An antibody approaching the HigA family antidote protein from Nostocales faces a mixed chemical problem. The target offers an extended N-terminal segment, an acidic helix and several hydrophobic side chains, and any polar group buried against these needs a partner to replace the water it loses.

Target: MIEITRTFTPDWVSPPGDTIADLLEERDWTQAQLADRLGYTEKHISLLINGKAPINEETALKLERVLGSTAAFWLSREAQYRAHLAQREEETGLSQVQ

Starting Fv: VH: QVQLQESGPGLVKPSETLSLTCTVSGGSFSSGSRSYGWIRQPPGKGLEWIGSIYYGGSTYYNPSLKSRVTISVDTSKNQFSLKMNSMTAADTAVYYCARASILGLNGYSKTVIQAFVYWGQGTLVTVSS VL: QSALTQPPSVSGAPGQRVAISCTGSSANIGAGYVVHWYQQLPRTAPKLLIYGSSNRPSGVPDRFSGSQSGTSASLVITGLQPEDEADYFCQSYDDSLKADVFGTGTKVTVL

Computed backbone of the complex, before any changes:
């Protein structure tokens, strides 16, 4: 029998790069090791973690193979984060107009 | 390595407000990306979750304490804080700050598994007249 | 009334097996919420021991294991060592309270 496992899902969206950084810390991996396993440069990994490079379909598939979960998970987290940034920018723009 | 340290008064008079600060070092707090919590432990007793603050500033509080608790963050100082009003002798405890980390992924539900991985050393707060 | 109940104490000799139960309800463990376990050595802060009911963080010996079934969870220590003498707390989420909840705590004594 497969146990149903649930997690607390707070009403906020964490950046995907923070998820990557937390997993590296847990697994005692360096960014260099992740870069090698994904076939990216260390610079690109830094940009992904800092949210300066997007997670596209290719990157999501690589993250699935190397860090786990699914490509759908990674793409969904990226979309939620980008929507959050867009909403925050819209709210800031409205505040500045006053 | 991420380290947390509580600071604040060790003695508070009844009915006054406790104010504690947790300073986070050895990691970036400026990203605003982590969730942080306050947990207390009365002497010789168990752990009680007080509340947590999540990315984006959302706060969640133990319902038994919610009316008198405020948790806030100051990203410029890498700090988060606890204020607890109307202190009584029952609030005497060791107060811990802690940071949650994402340790597991649930690809189906598109959620994460978080647990308190980093803890401060704790600070004893005594409420005495 | 605590949402997660643990036996107050368990004991064993070095090398023996001890098990610590964490009994919840349909609002927490029974709803499928995962269980975390923390070890608290005397006069120290808690340390994460098991997360997501059965996973060990890096650095935790494999003699520690966790499981979850029904409305309960269990922490098992095999090959009990003197340094395992500590307090152990389970933690989960309670959907009716809308709160993180810790278990009542179990003192493990090594004889």

All structures and changes in binding described here came from computation, not experiment. Antibody residues are marked VH or VL and numbered sequentially along each chain; unmarked residues belong to the target. Each variant was compared with the reference, the best design up to that point, initially the starting Fv.

## Variant 1

VL S58P + VL Y93L changed CDR-L2 and CDR-L3. The starting Fv had no reliable placement on the target, so neither original residue had assignable contacts. The pair was predicted to be tolerated, without gain. The placement stayed uncertain, and the reference stood.

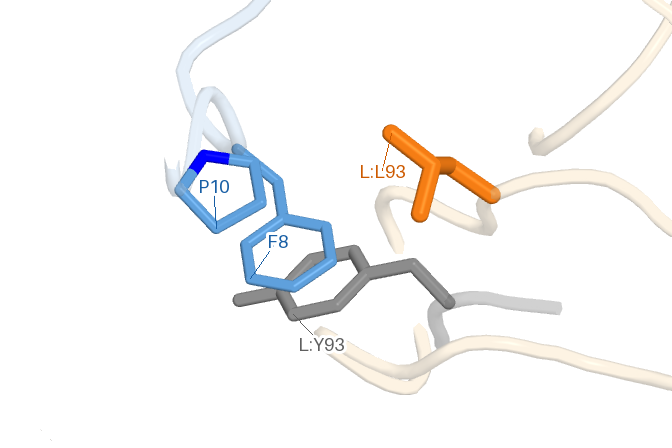
VL Y93L near Phe8 and Pro10, with the old side chain gray, the new one orange and target residues blue. In every panel, a dashed line is a polar contact in that particular model; a bond that most other predictions lack is treated as absent in the text.

## Variant 2

VH Y54L + VH I102T replaced an aromatic in CDR-H2 and an aliphatic residue in CDR-H3, both without known partners. Predicted binding was essentially unchanged. No defined interface emerged, and neither mutation was kept.

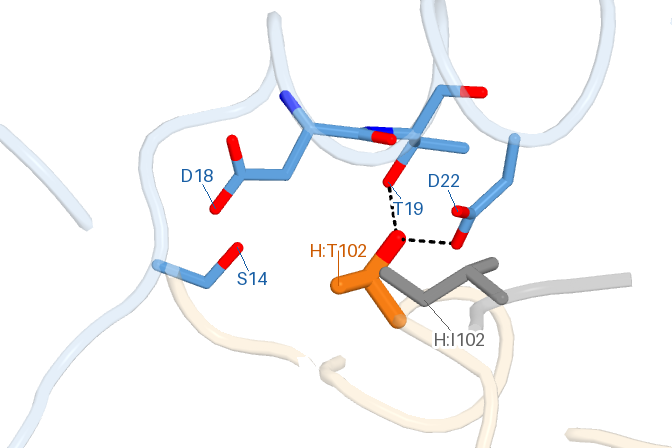
VH I102T with Ser14, Asp18, Thr19 and Asp22.

## Variant 3

VH Y60G + VL Y93V removed two tyrosines, in CDR-H2 and CDR-L3, whose contacts were likewise unknown. This was predicted to be damaging. Losing aromatic surface may have mattered, but there was no dependable model to show it.

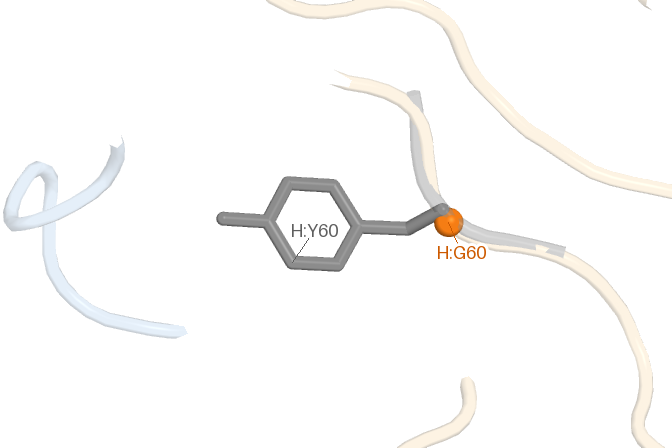
VH Y60G, with the old binder superposed on the new pose and no target residue close enough to draw.

## Variant 4

VH I102R + VL P57L added a charge to CDR-H3 and removed a CDR-L2 proline, again at positions without established contacts. Predicted binding hardly moved. The docking remained unresolved, and the starting Fv stayed the reference.

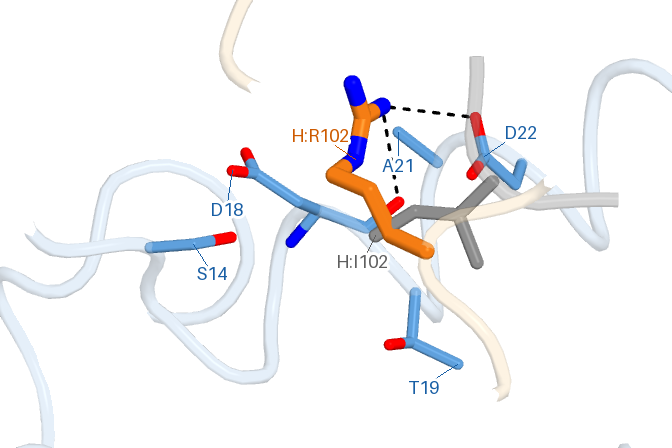
VH I102R with Ser14, Asp18, Thr19, Ala21 and Asp22.

## Variant 5

VH G56S + VH K110Q + VH Q114Y + VL V34Y altered CDR-H2, CDR-H3 and CDR-L1 of the still unplaced Fv. Predicted binding was stronger, and this became the reference.

A defined pose appeared. VL Tyr34 packed along Thr5, Arg6 and Thr7, hydrogen-bonding to Thr5 and pairing backbones with Arg6. VH Tyr114 lay against Thr7 and Thr9. VH Ser56 only grazed Asp11, as VH Gln110 did the region around Phe73. The tyrosines plausibly gave the extended segment broad surfaces to rest on, although no mutation was isolated.

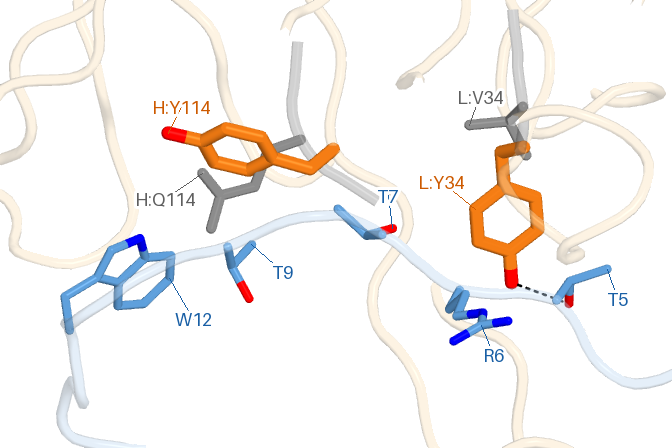
VL V34Y + VH Q114Y with Thr5, Arg6, Thr7, Thr9 and Trp12.

## Variant 6

VH R99D + VL G32K changed a CDR-H3 arginine salt-bridged to Glu25 and a CDR-L1 glycine whose backbone paired with that of Arg6. Predicted binding was much weaker, and the pose became unreliable. Facing Glu25 with another carboxylate probably turned attraction into repulsion, though the lysine may have contributed.

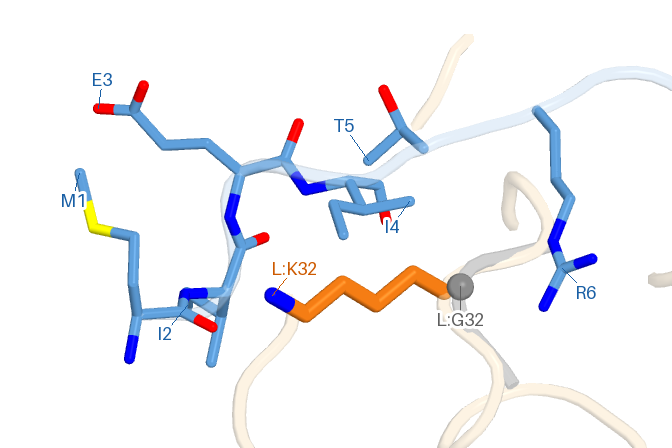
VL G32K beside Met1 through Arg6, with the variant superposed on the earlier pose.

## Variant 7

VH G32W + VH R34V fell in CDR-H1, where the glycine backbone hydrogen-bonded to Asp18 and the arginine bridged Asp22 and Glu25. The pair was predicted to be severely damaging. No trustworthy pose survived. Valine cannot compensate two acids, and tryptophan may have crowded the loop.

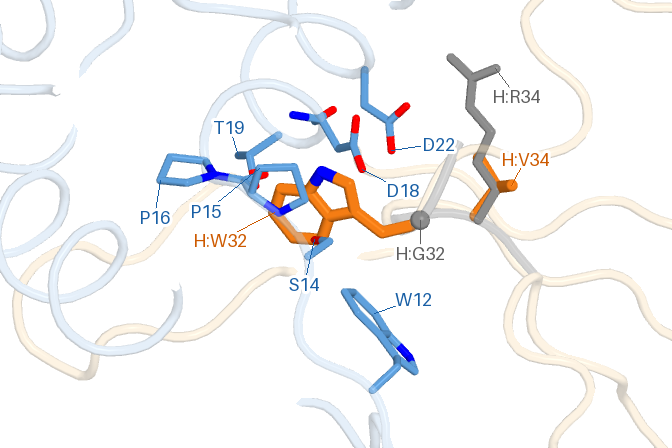
VH G32W + VH R34V near Trp12, Pro15, Asp18 and Asp22, with the variant superposed on the earlier pose.

## Variant 8

VH I113T + VL Y34E replaced an isoleucine that brushed Thr7 and the tyrosine lying along Thr5 to Thr7. Predicted binding weakened. VH Thr113 made no lasting contact, while VL Glu34 kept the packing and backbone pairing but hydrogen-bonded to Thr7 instead of Thr5. Elsewhere, VH Tyr118 lost Glu25 and VH Ser33 lost a bond to Asp18, suggesting a disturbance beyond the mutated sites.

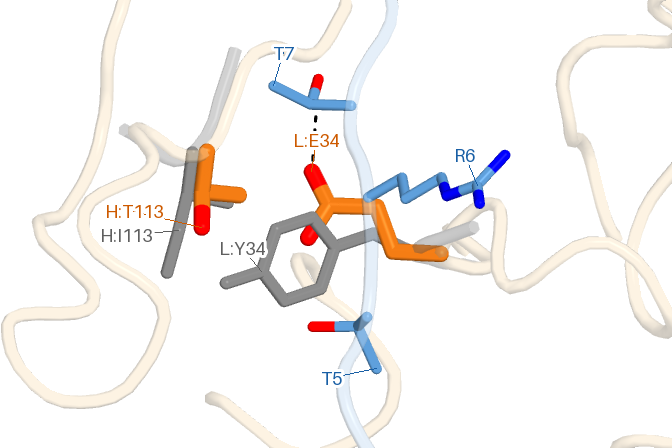
VL Y34E + VH I113T with Thr5, Arg6 and Thr7.

## Variant 9

VH G32L + VL Y93S changed the glycine bonded to Asp18 and a tyrosine packed against Phe8. Weaker binding was predicted. VH Leu32 kept the backbone bond and reached Pro15, and VL Ser93 still touched Phe8. VL Tyr33 gained packing, but the bridge from VH Arg34 to Glu25 and the bond from VH Ser33 to Asp18 disappeared. Added bulk may have displaced CDR-H1, and serine offers Phe8 less surface.

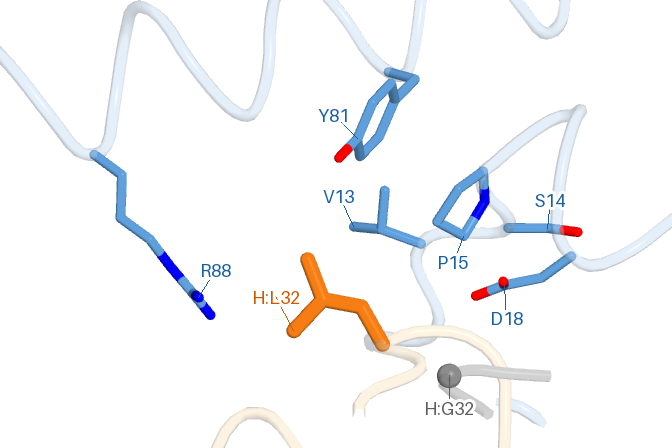
VH G32L with Val13, Ser14, Pro15 and Asp18.

## Variant 10

VH S31R + VH Y60F replaced a serine at the edge of Asp18 and Asp22 and a tyrosine resting on Pro10. The combination was predicted to be advantageous and became the reference.

VH Arg31 formed a salt bridge with Asp18 and packed on Ala21, while VH Phe60 retained Pro10. Hydrogen bonds to Thr5, Arg6 and the Asp18 backbone were lost. The added charge pair is the likelier source of the gain, but it was not tested alone.

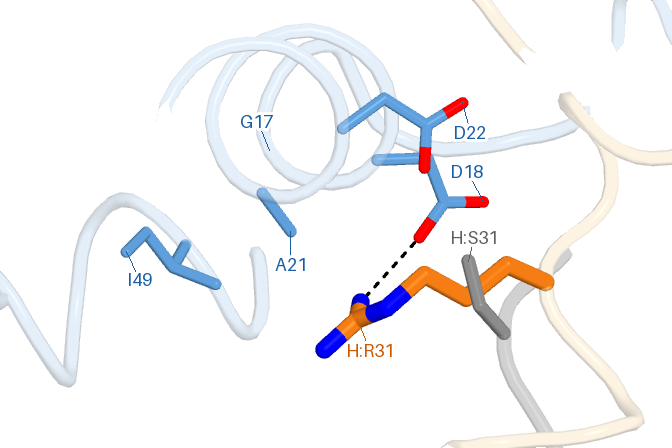
VH S31R with Asp18, Ala21, Asp22 and Ile49.

## Variant 11

VH L103E + VH V112Y altered CDR-H3 residues packed against Glu26 and Phe73, respectively. Predicted binding became far weaker, and the model no longer settled on a pose. The glutamate presumably repelled Glu26, and tyrosine may have fitted poorly in the valine's place.

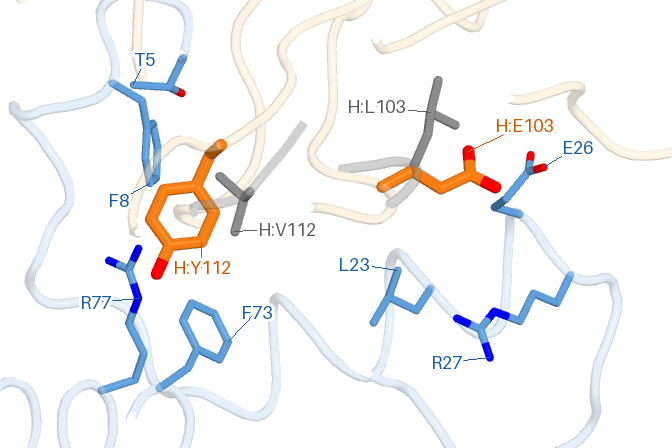
VH L103E + VH V112Y near Leu23, Glu26, Phe73 and Arg77, with the variant superposed on the earlier pose.

## Variant 12

VH S33Q + VH V112F enlarged the valine on Phe73 and a serine that touched Asp18 and hydrogen-bonded to Asp22. The prediction was for weaker binding. VH Gln33 bonded to Ser14 and Thr19 instead, and VH Phe112 contacted both Phe73 and Arg77. These new contacts may not have repaid the lost bond to Asp22.

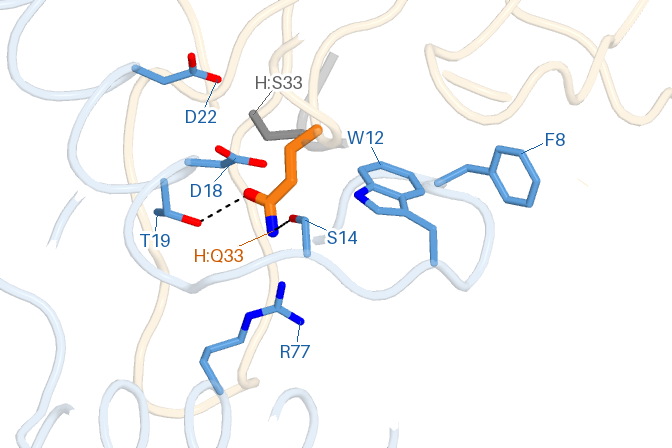
VH S33Q with Ser14, Asp18, Thr19 and Asp22.

## Variant 13

VH R31T + VH G32Y changed two neighbors that held Asp18, through a salt bridge and a backbone hydrogen bond. This was predicted to be highly damaging. VH Thr31 had no persistent partner, and VH Tyr32 only skimmed Trp12 and Asp18. Releasing both holds on that acid probably outweighed the packing gained elsewhere at Thr7 and Phe8.

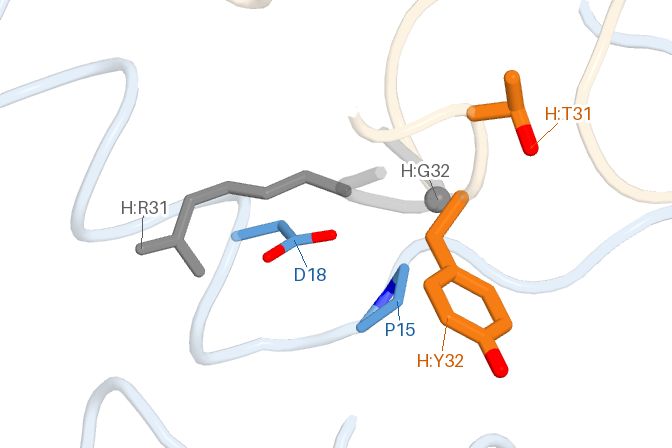
VH R31T + VH G32Y with Pro15 and Asp18, the old binder superposed on the new pose.

## Variant 14

VH S33T + VL G32R replaced the serine contacting Asp18 and Asp22 and a glycine that now just reached Ile4. Stronger binding was predicted, making this the reference.

VH Thr33 preserved the serine's contacts and added packing on Trp12, as might be expected from keeping a hydroxyl and adding a methyl. VL Arg32 packed on Ile4 and restored backbone pairing with Arg6. VH Phe60 also gained Phe8, and VH Ile102 gained Leu23. Either mutation could have driven the improvement. Arginine's fit here also suggests that the VH mutation caused the trouble in variant 6.

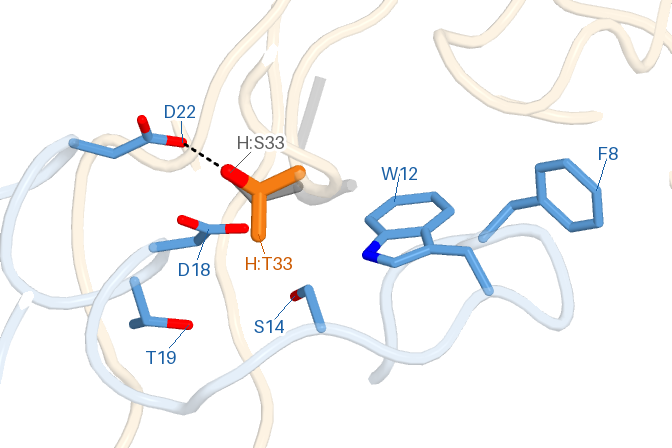
VH S33T with Trp12, Asp18, Thr19 and Asp22.

## Variant 15

VH T33D + VH V112I changed the threonine contacting Trp12, Asp18 and Asp22, and the valine against Phe73. Predicted binding was markedly weaker. VH Asp33 bonded to Ser14 and bridged Arg77, but lost Trp12 and Asp22 and sat close to the like-charged Asp18. That repulsion is a likely culprit, since VH Ile112 kept Phe73 and added Thr7 and Thr9.

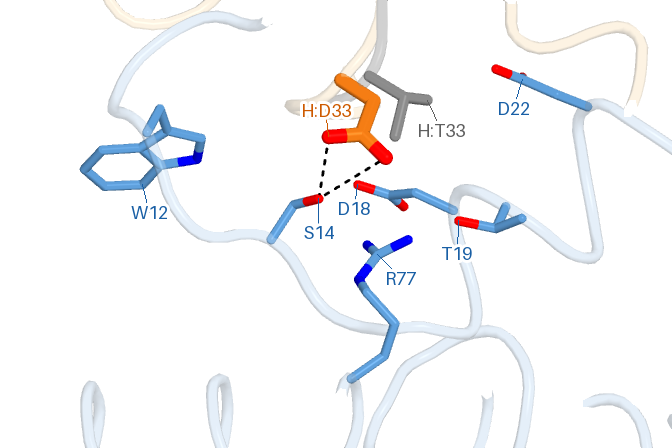
VH T33D with Trp12, Ser14, Asp18, Asp22 and Arg77.

## Variant 16

VH Y118H + VL Y33D replaced one tyrosine that packed on and hydrogen-bonded to Glu25 and another that lay against Arg6. The pair was predicted to be very damaging. The pose shifted, leaving VH His118 scarcely touching Glu25 and VL Asp33 without a stable partner. VL Arg32 and VL Tyr34 both lost their backbone pairing with Arg6. Placing an acid near that arginine apparently could not substitute for aromatic packing.

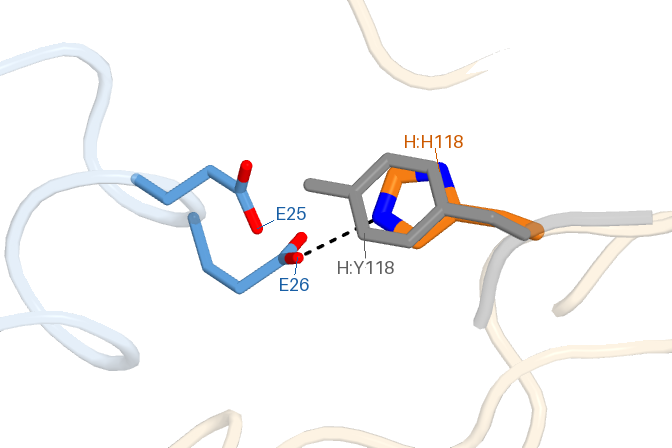
VH Y118H with Glu25 and Glu26.

## Variant 17

VH R31S + VH T33D replaced the arginine bridging Asp18 and the threonine bonded to Asp22. Much weaker binding was predicted. VH Ser31 made only glancing contacts, and VH Asp33 engaged Thr19 and Arg77 while still abutting Asp18. Removing a positive charge and adding a negative one probably made CDR-H1 a poor match for the acidic helix.

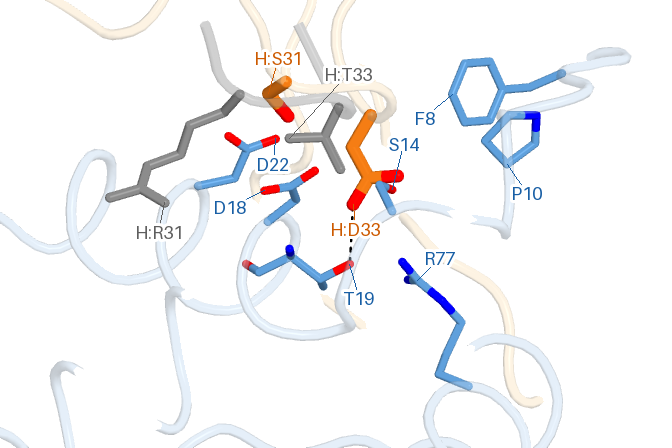
VH R31S + VH T33D with Asp18, Thr19, Asp22 and Arg77.

## What the predictions favor

Variant 14 was the best design overall, with far stronger predicted binding than the start and a moderately confident interface. It carried VH S31R + S33T + G56S + Y60F + K110Q + Q114Y and VL G32R + V34Y.

Final Fv: VH: QVQLQESGPGLVKPSETLSLTCTVSGGSFSRGTRSYGWIRQPPGKGLEWIGSIYYSGSTFYNPSLKSRVTISVDTSKNQFSLKMNSMTAADTAVYYCARASILGLNGYSQTVIYAFVYWGQGTLVTVSS VL: QSALTQPPSVSGAPGQRVAISCTGSSANIGARYYVHWYQQLPRTAPKLLIYGSSNRPSGVPDRFSGSQSGTSASLVITGLQPEDEADYFCQSYDDSLKADVFGTGTKVTVL

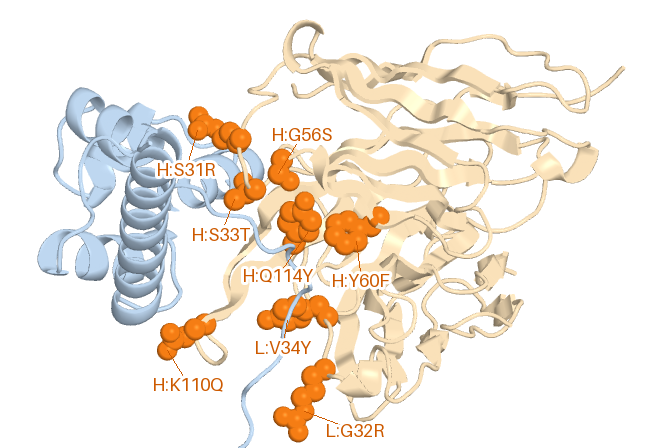
The final complex, with the target pale blue, the binder pale orange and side chains differing from the start as orange spheres.

The predictions favor positive charge and hydrogen-bond donors against the acidic helix: arginines at VH 31, 34 and 99 for Asp18, Asp22 and Glu25, threonine at VH 33 for Asp22 and Trp12, and tyrosine at VH 118 for Glu25. In the model, VH Ile102, Leu103, Leu105 and Val112 supplied aliphatic packing across Leu23, Glu26, Phe73 and Trp74, although VH Leu105 was never varied.

Along the N-terminal segment, the favored pattern is backbone pairing with Arg6 from VL Arg32 and VL Tyr34, an untested salt bridge from VL Asp95, and aromatic packing from VL 33, 34 and 93 and VH 54, 60 and 114.

The predictions argue against acids facing the acidic helix, bulk at VH 32, enlarging VH Val112, and trading interface tyrosines for small or charged residues. Because every mutation came with at least one other, these position-by-position preferences remain inferences.